# Fitting an antibody Fv to a loop of muconolactone Delta-isomerase

A glutamate flanked by serines marked this site on muconolactone Delta-isomerase, an enzyme from Actinomycetes. In the starting antibody Fv, residues from both the heavy chain (HC) and the light chain (LC) converged on it. All structures and binding effects here were model predictions, and experiments might show otherwise.

Target sequence: MLFIARMTVEFSESLSPEEIREYQQREKAYSAALQEKGIMKAIWRVAGQYSNYSIYNVRDHDHLHEIMTGFPMFQYMDIKIEPLSRHPNALHYYFQE

Starting Fv: VH: EVQLVESGGGLVQPKGSLKLSCATSGFDFSRSIMHWVRQAPGKDLEWVARIERKSNNYATYYAASVKDRITISRDDSQSMLYLEMNSLRSEDTAMYYCVRFGYNEDGIPEYFWGQGTTLTVSS VL: EIQMTQTTSSLSASLGDRVTISCRASQDIKKRLNWYQQQPDGAVKLLIYYASYLQSGVPSRFSGSGSGTDYSLTITNLEQEDIATYFCQQYYSDVYTFGGGTKLEIK

Modelled complex:
């Protein structure tokens, strides 16, 4: 099942630069693991913002929830999610489900 | 380009009321923590109030010197910050600055300051 | 509220000098301290955040240090544009406070 997420990071003002760096390192490792597993199919920076659009191929909604809540930064994230389906104008499918 | 433009200052009588505005552009206002800071002529900077973003339920915090007389508010759809002041006193005479806190795309904090608007409470 | 004290209200120094501006908090603020520069025209910008981190676009001749209750801003190789008032500010508590400021003048 395919989903697109818009994720925006909203760190509290009280976090130290060291705490932020630690979150960033863990987030990078988590993202890399999802890409290796074929769960995160794409990730793009929203230019000039601490935001991304990312595409996920998951088994079901419970799997999607597990993936989303597993992000190290989850408590600081605003996440908007939409389901995706195949488009009739697609020349090729970019990912396998 | 980042812009914060304060307005609504002017001359006001003691015990009067005034509403300051700050129009913003060039950053994600809805995800910013917003502040008002003031400076009386020839005096120190004084933090006045802050308002959190929606994810923190727009929580508000005030300096003790202004609590119960001042209300900070925001309109995320218009990217506007407000400061409503009641029961004005001569000590409220100051330059009022709109200030934005947020993180850039690299997680580095940013504080953007406006040019200020002057409030004068005549005696 | 947490009191922030800058004991030196004004400094006079020569171009090329090194100066240090002190700031003391009434309690441990765990490095939640910013340094601001206010130009004579009133414009304010952030120099240093979290006691020692240099903000983007700020010359490397500015540096911050300290922990606990004692903090300092150091400026080396003073230039004419460094004529300004320097404020420390804590953000450890929910109610933020500024130091009294230190006005820097160049002879």

That glutamate was target Glu13, in a loop running from Glu10 to Ser16. The site also included the following helix and a second loop around Gly48. Antibody numbering is sequential along each chain. Each variant was built on, and compared with, the best design so far, called the baseline.

## 1. HC R53K

HC Arg53, in CDR-H2, packed on target Glu10, formed a salt bridge with it, and hydrogen-bonded to the backbone of Glu10 and Phe11. The R53K variant was predicted to bind less strongly. Lysine kept only the Phe11 bond, suggesting that positive charge alone could not replace arginine's broad guanidinium group.

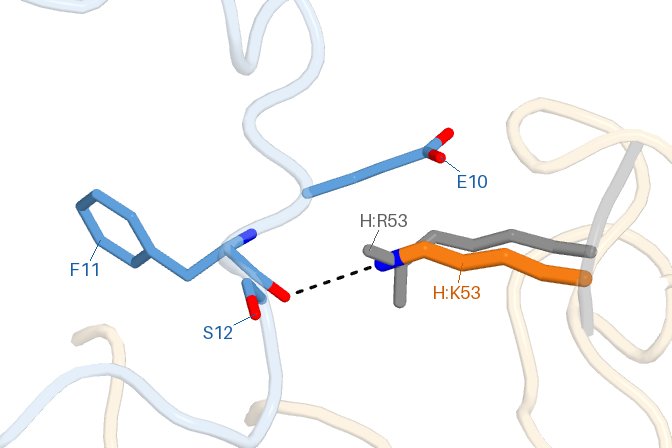
HC R53K beside target Glu10, Phe11 and Ser12, with the old side chain gray, the new one orange and target residues blue. Each close-up shows one of several predicted models, with close polar atoms joined by dashes; the discussion ignores those that don't recur across predictions.

## 2. HC I33V + N104S

HC Ile33, in CDR-H1, grazed target Glu13, while HC Asn104, in CDR-H3, grazed target Tyr50. For this binder, the pair was predicted to hinder binding. The smaller residues made the same marginal contacts, which left the loss unexplained and neither mutation singled out.

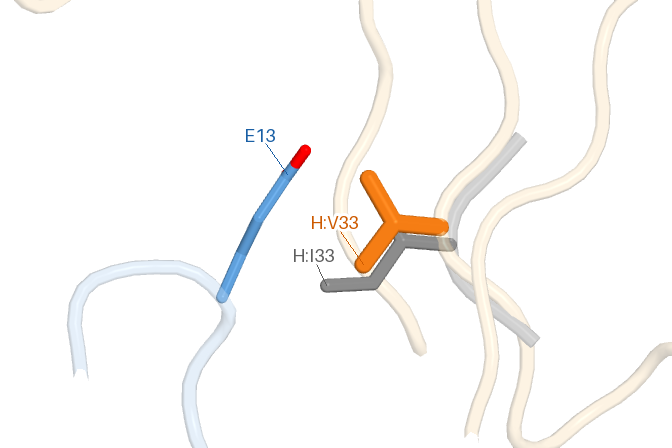
HC I33V near target Glu13.

## 3. HC E105V

HC Glu105, in CDR-H3, packed against target Arg45, Gly48 and Gln49. Its backbone hydrogen-bonded to Arg45, and it also bonded to the Gly48 backbone. The E105V variant was computed to bind the target less strongly than the baseline did. Valine retained only the Gly48 and Gln49 packing, so a short, branched, nonpolar side chain apparently suited this polar loop poorly.

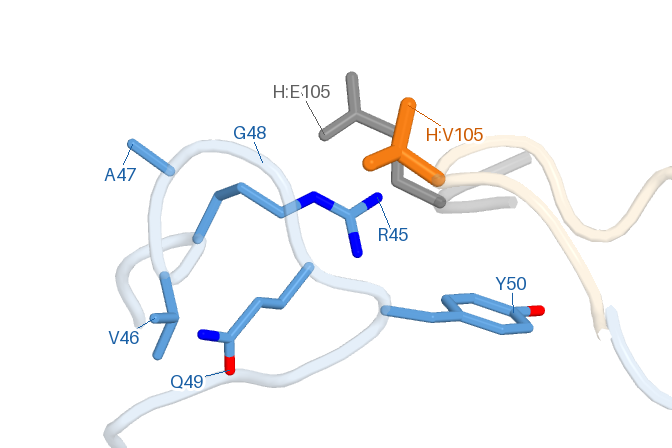
HC E105V beside the target segment from Arg45 to Tyr50.

## 4. HC R53Y + D106E

HC Arg53 engaged target Glu10 and Phe11, while the backbone of HC Asp106, in CDR-H3, hydrogen-bonded to target Gln24. The modeled complex suggested that the pair tightened binding, and it became the baseline.

Tyr53 lacked the salt bridge but kept the Glu10 packing and Phe11 backbone bond, and Glu106 preserved the Gln24 bond. Elsewhere, HC His35 gained a hydrogen bond to target Glu13, and LC Tyr91 packed on target Ser14. The loop may have seated better, though neither mutation could be credited alone.

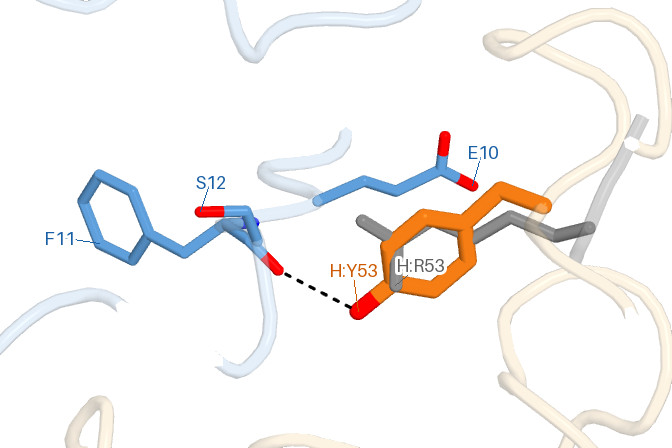
HC R53Y beside target Glu10, Phe11 and Ser12.

## 5. LC R32H

LC Arg32, in CDR-L1, hydrogen-bonded to the backbone of target Ser14 and formed a salt bridge with Glu19. Relative to the baseline, R32H made the predicted interaction neither stronger nor weaker. Histidine kept the backbone bond and added packing on Ser14, perhaps offsetting the lost bridge. Arginine stayed.

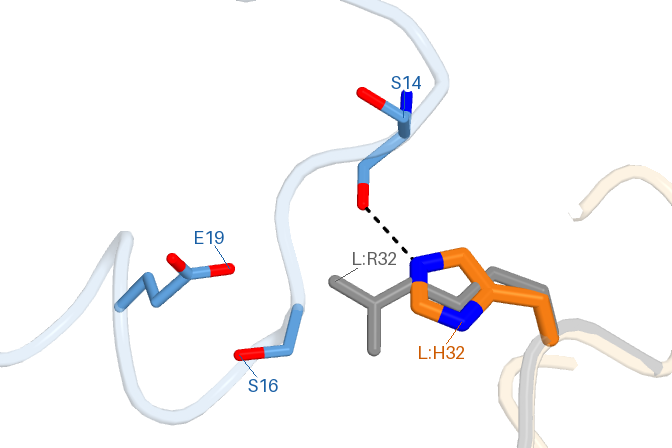
LC R32H near target Ser14, Ser16 and Glu19.

## 6. HC N104T

HC Asn104 lay just within reach of target Tyr50. The computed outcome for N104T was essentially flat. Threonine made equally little contact, so this exchange of modest polar side chains probably had little to disturb. It was not carried forward.

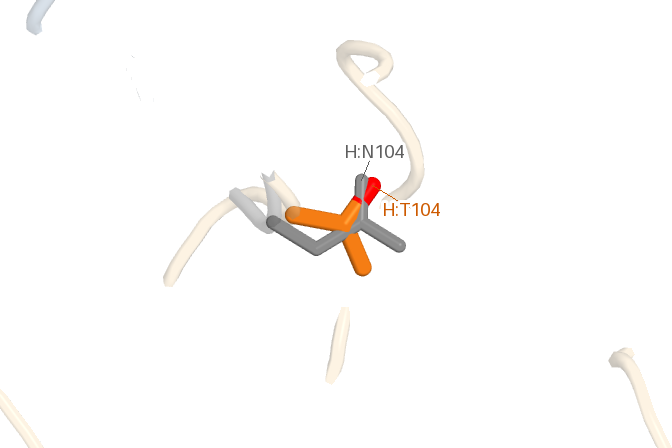
HC N104T, with no target residue close enough to be drawn.

## 7. HC Y103H

HC Tyr103, in CDR-H3, packed against target Phe11 and Ile20 and hydrogen-bonded to the Ser12 backbone. The Y103H variant was expected to bind far less strongly. Histidine still touched Phe11, but it packed on and hydrogen-bonded to Glu10 instead of reaching Ile20 and Ser12. Tyrosine's longer side chain likely mattered because it spanned a hydrophobic patch between loop and helix.

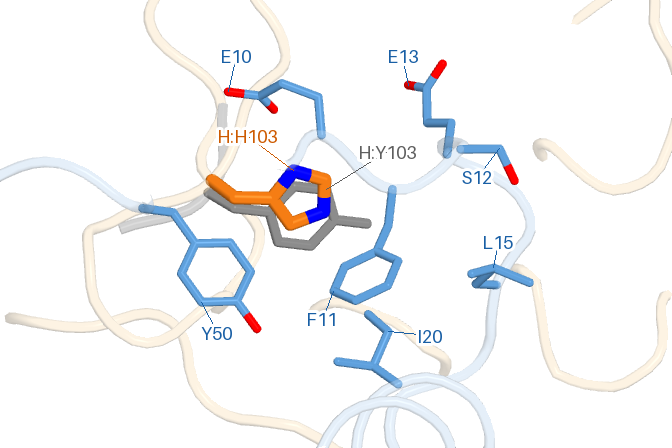
HC Y103H among target residues including Glu10, Phe11, Ser12 and Ile20.

## 8. LC Y96F

LC Tyr96, in CDR-L3, packed on target Glu13 and hydrogen-bonded to it. For this binder, Y96F was predicted to be roughly binding-neutral. Phenylalanine kept the packing without the bond. The hydroxyl may have been dispensable because HC His35 and Tyr111 also supplied hydrogen bonds to Glu13. The baseline kept tyrosine.

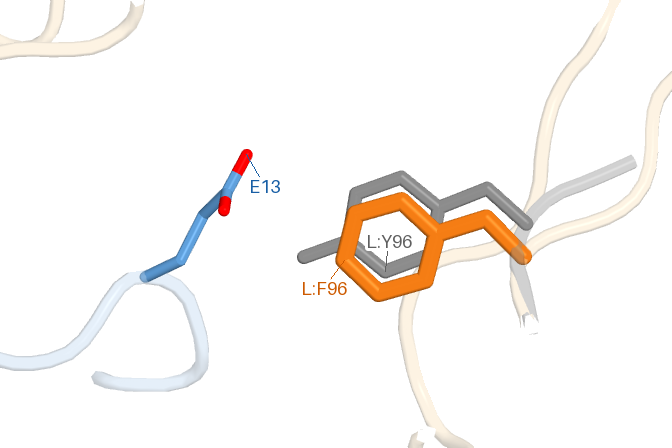
LC Y96F beside target Glu13.

## 9. HC S55A

HC Ser55, in CDR-H2, hydrogen-bonded to target Glu10. The S55A variant was computed to bind far less strongly than the baseline. Alanine scarcely reached Glu10, and HC His35 lost its bond to target Glu13, although HC Tyr53 gained one to the Glu10 backbone. Unlike the hydroxyl of LC Tyr96, this one seemed important, perhaps because it helped position the whole loop.

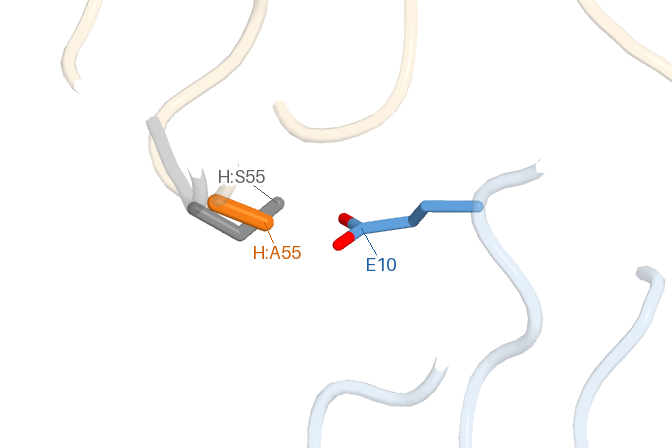
HC S55A beside target Glu10.

## 10. LC Y50R

LC Tyr50, in CDR-L2, packed against target Ser16 and Pro17 at the start of the helix. The modeling suggested that Y50R greatly loosened binding. No reliable bound arrangement emerged, so new contacts could not be read. Aromatic rings often stack well on proline, and a flexible, charged arginine plausibly could not supply that surface.

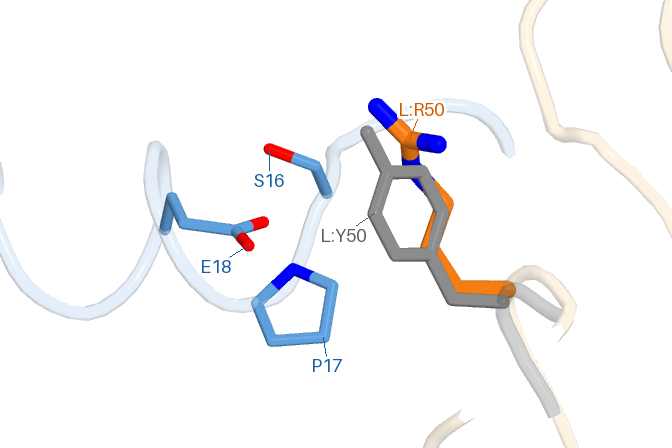
LC Y50R near target Ser16, Pro17 and Glu18.

## 11. HC N104W

HC Asn104 only brushed target Tyr50. Relative to the baseline, N104W made the predicted interaction much weaker. Tryptophan packed on target Gly48, HC Glu106 gained a salt bridge with target Arg45, and HC Tyr111 packed on target Glu13. However, HC Glu105 lost its backbone bond to Arg45. Since threonine had been tolerated, the bulky indole probably displaced CDR-H3 at a cost the added contacts could not repay.

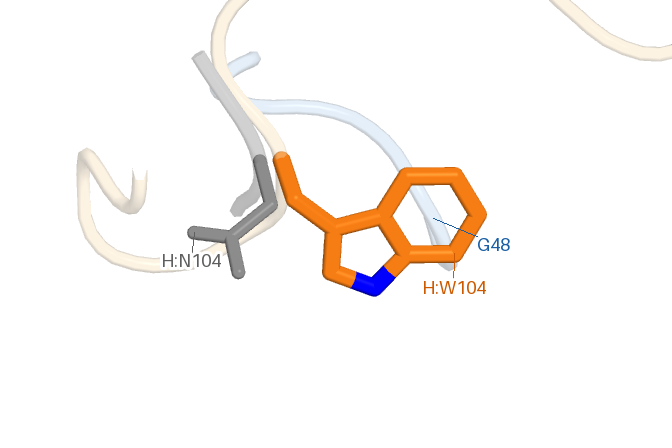
HC N104W beside target Gly48.

## 12. HC S55P + LC Y50F

HC Ser55 hydrogen-bonded to target Glu10, and LC Tyr50 rested on target Ser16 and Pro17. The computed outcome for the pair was strongly negative, with no dependable placement of the Fv. Proline, like alanine, removed the serine hydroxyl, which might have sufficed to cause the loss. The effect of Y50F alone remained unknown.

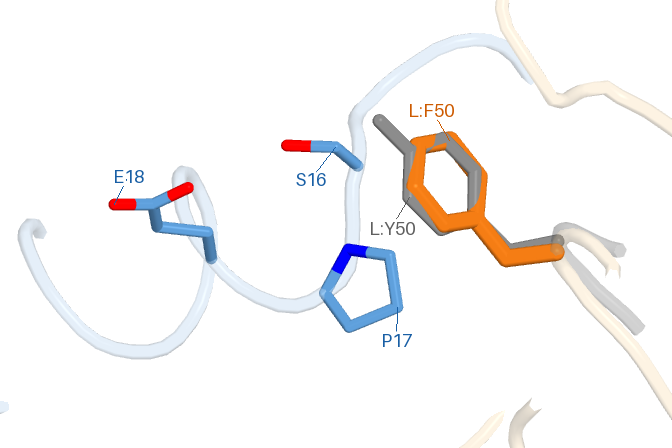
LC Y50F near target Ser16, Pro17 and Glu18.

## 13. HC Y53W

HC Tyr53 packed on target Glu10 and hydrogen-bonded to the Phe11 backbone. The Y53W variant was predicted to bind less strongly. Tryptophan packed on both residues but lost the bond. Lysine had kept that bond without the Glu10 packing, so the position appeared to need both.

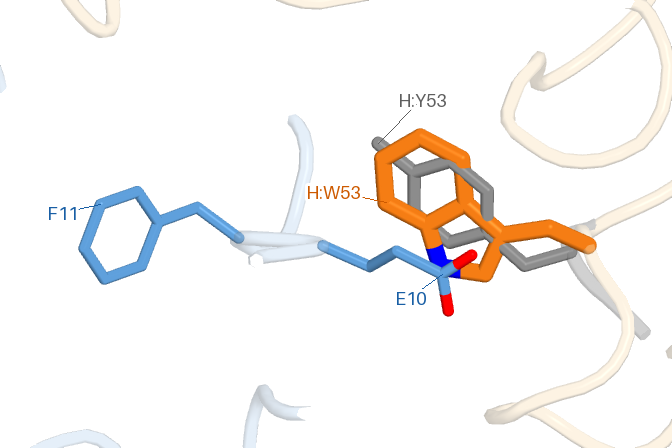
HC Y53W beside target Glu10 and Phe11.

## 14. HC R31N

HC Arg31, in CDR-H1, packed on target Thr8, Glu10 and Asp78 and formed salt bridges with the acidic pair, but also lay near positively charged Lys80. For this binder, R31N was predicted to help binding, and it joined the baseline.

Asparagine kept the Thr8 and Glu10 packing, while HC Asp28 gained packing on target Gln49. Relief of repulsion from Lys80 may have outweighed the lost bridges, which often contribute little when exposed to water.

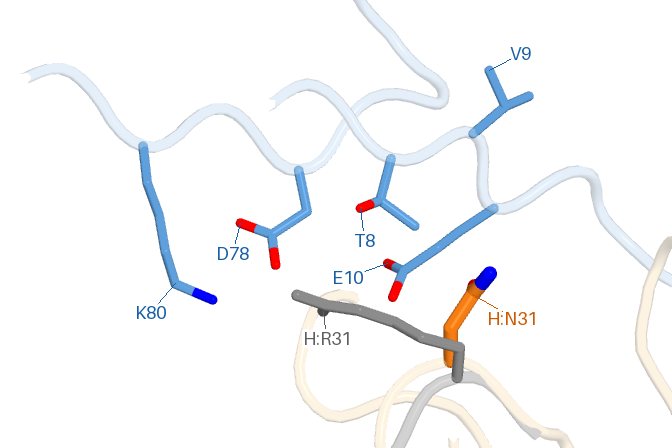
HC R31N near target Thr8, Glu10, Asp78 and Lys80.

## 15. HC N31W + R50H

HC Asn31 packed on target Thr8 and Glu10, while HC Arg50, in CDR-H2, made glancing contact with target Glu13. The double variant was predicted to bind far less strongly than the baseline, and the model could not place it with confidence. Crowding by tryptophan or loss of positive charge near Glu13 could have been responsible, but the two were not separated.

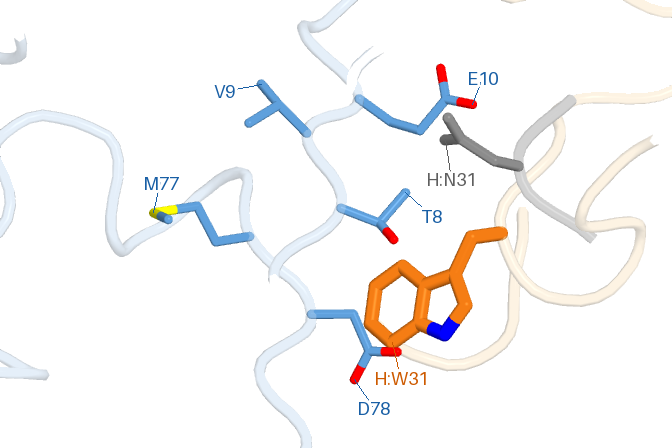
HC N31W near target Thr8, Glu10 and Asp78.

## 16. HC Y53R

Y53R restored the starting residue where HC Tyr53 had been contacting target Glu10 and the Phe11 backbone. The modeled complex suggested little change in binding, and tyrosine stayed.

Arginine packed on Glu10 and bonded to the backbone of both residues, without its original salt bridge. HC Asn31 gained a bond to the target Val9 backbone, while LC Tyr91 lost its packing on target Ser14. The tie supported the need for both packing and a backbone bond. It also hinted that D106E had contributed to variant 4, though position 31 had since changed.

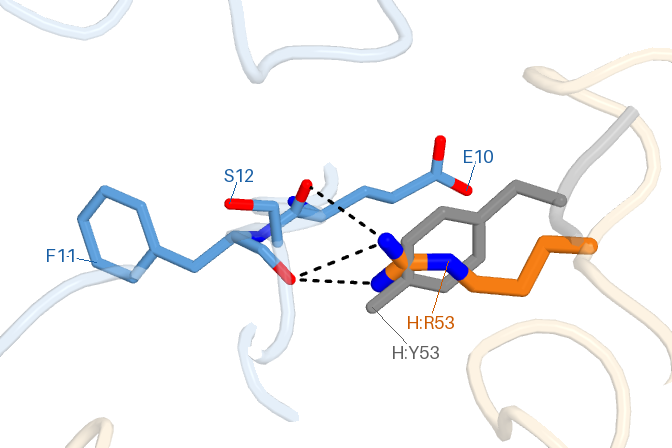
HC Y53R beside target Glu10, Phe11 and Ser12.

## 17. HC G102V

HC Gly102, in CDR-H3, had no consistent contact with the target. Relative to the baseline, G102V made the predicted interaction stronger, and it was kept. Valine made no lasting contact either, but neighboring HC Tyr103 gained packing on target Ser12, while HC Asp28 lost its Gln49 packing. Replacing flexible glycine may have steadied CDR-H3, an indirect effect the contacts could not establish.

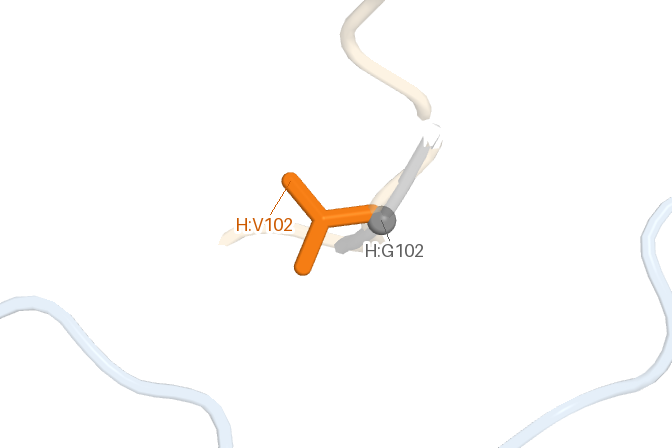
HC G102V, with no target residue close enough to be drawn.

## The final design

Variant 17 was the best overall, carrying HC R31N + R53Y + G102V + D106E. It was predicted to bind far more strongly than the start, through a confidently modeled interface that included a salt bridge from HC Asp28 to target Arg6.

Final Fv: VH: EVQLVESGGGLVQPKGSLKLSCATSGFDFSNSIMHWVRQAPGKDLEWVARIEYKSNNYATYYAASVKDRITISRDDSQSMLYLEMNSLRSEDTAMYYCVRFVYNEEGIPEYFWGQGTTLTVSS VL: EIQMTQTTSSLSASLGDRVTISCRASQDIKKRLNWYQQQPDGAVKLLIYYASYLQSGVPSRFSGSGSGTDYSLTITNLEQEDIATYFCQQYYSDVYTFGGGTKLEIK

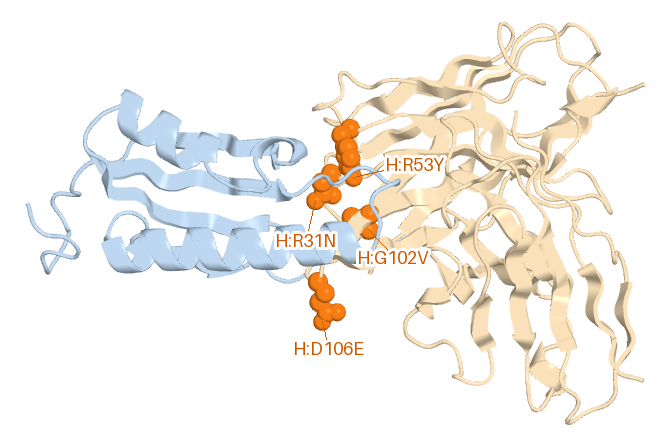
The final complex, with the target pale blue, the binder pale orange and side chains that differ from the start shown as orange spheres.

## What this target wanted

The predictions favored tyrosine at HC 103 against target Phe11 and Ile20, and a serine hydroxyl at HC 55 for target Glu10. HC 53 did best with tyrosine or arginine, combining Glu10 packing with a Phe11 backbone bond. Glutamate at HC 105 suited the target's Arg45 to Gln49 stretch, and tyrosine at LC 50 suited target Pro17. Neutral asparagine was preferred to arginine at HC 31, and valine to glycine at HC 102. Glutamate at HC 106 was favored only as part of a pair.

Target Glu13 remained surrounded by HC His35, Phe101 and Tyr111 and LC Tyr91 and Tyr96, yet the Tyr96 hydroxyl appeared optional, as did the salt bridge from LC Arg32. The models argued against tryptophan at HC 53 or 104, lysine at HC 53, arginine at LC 50, and shrinking the side chains at HC 55, 103 or 105.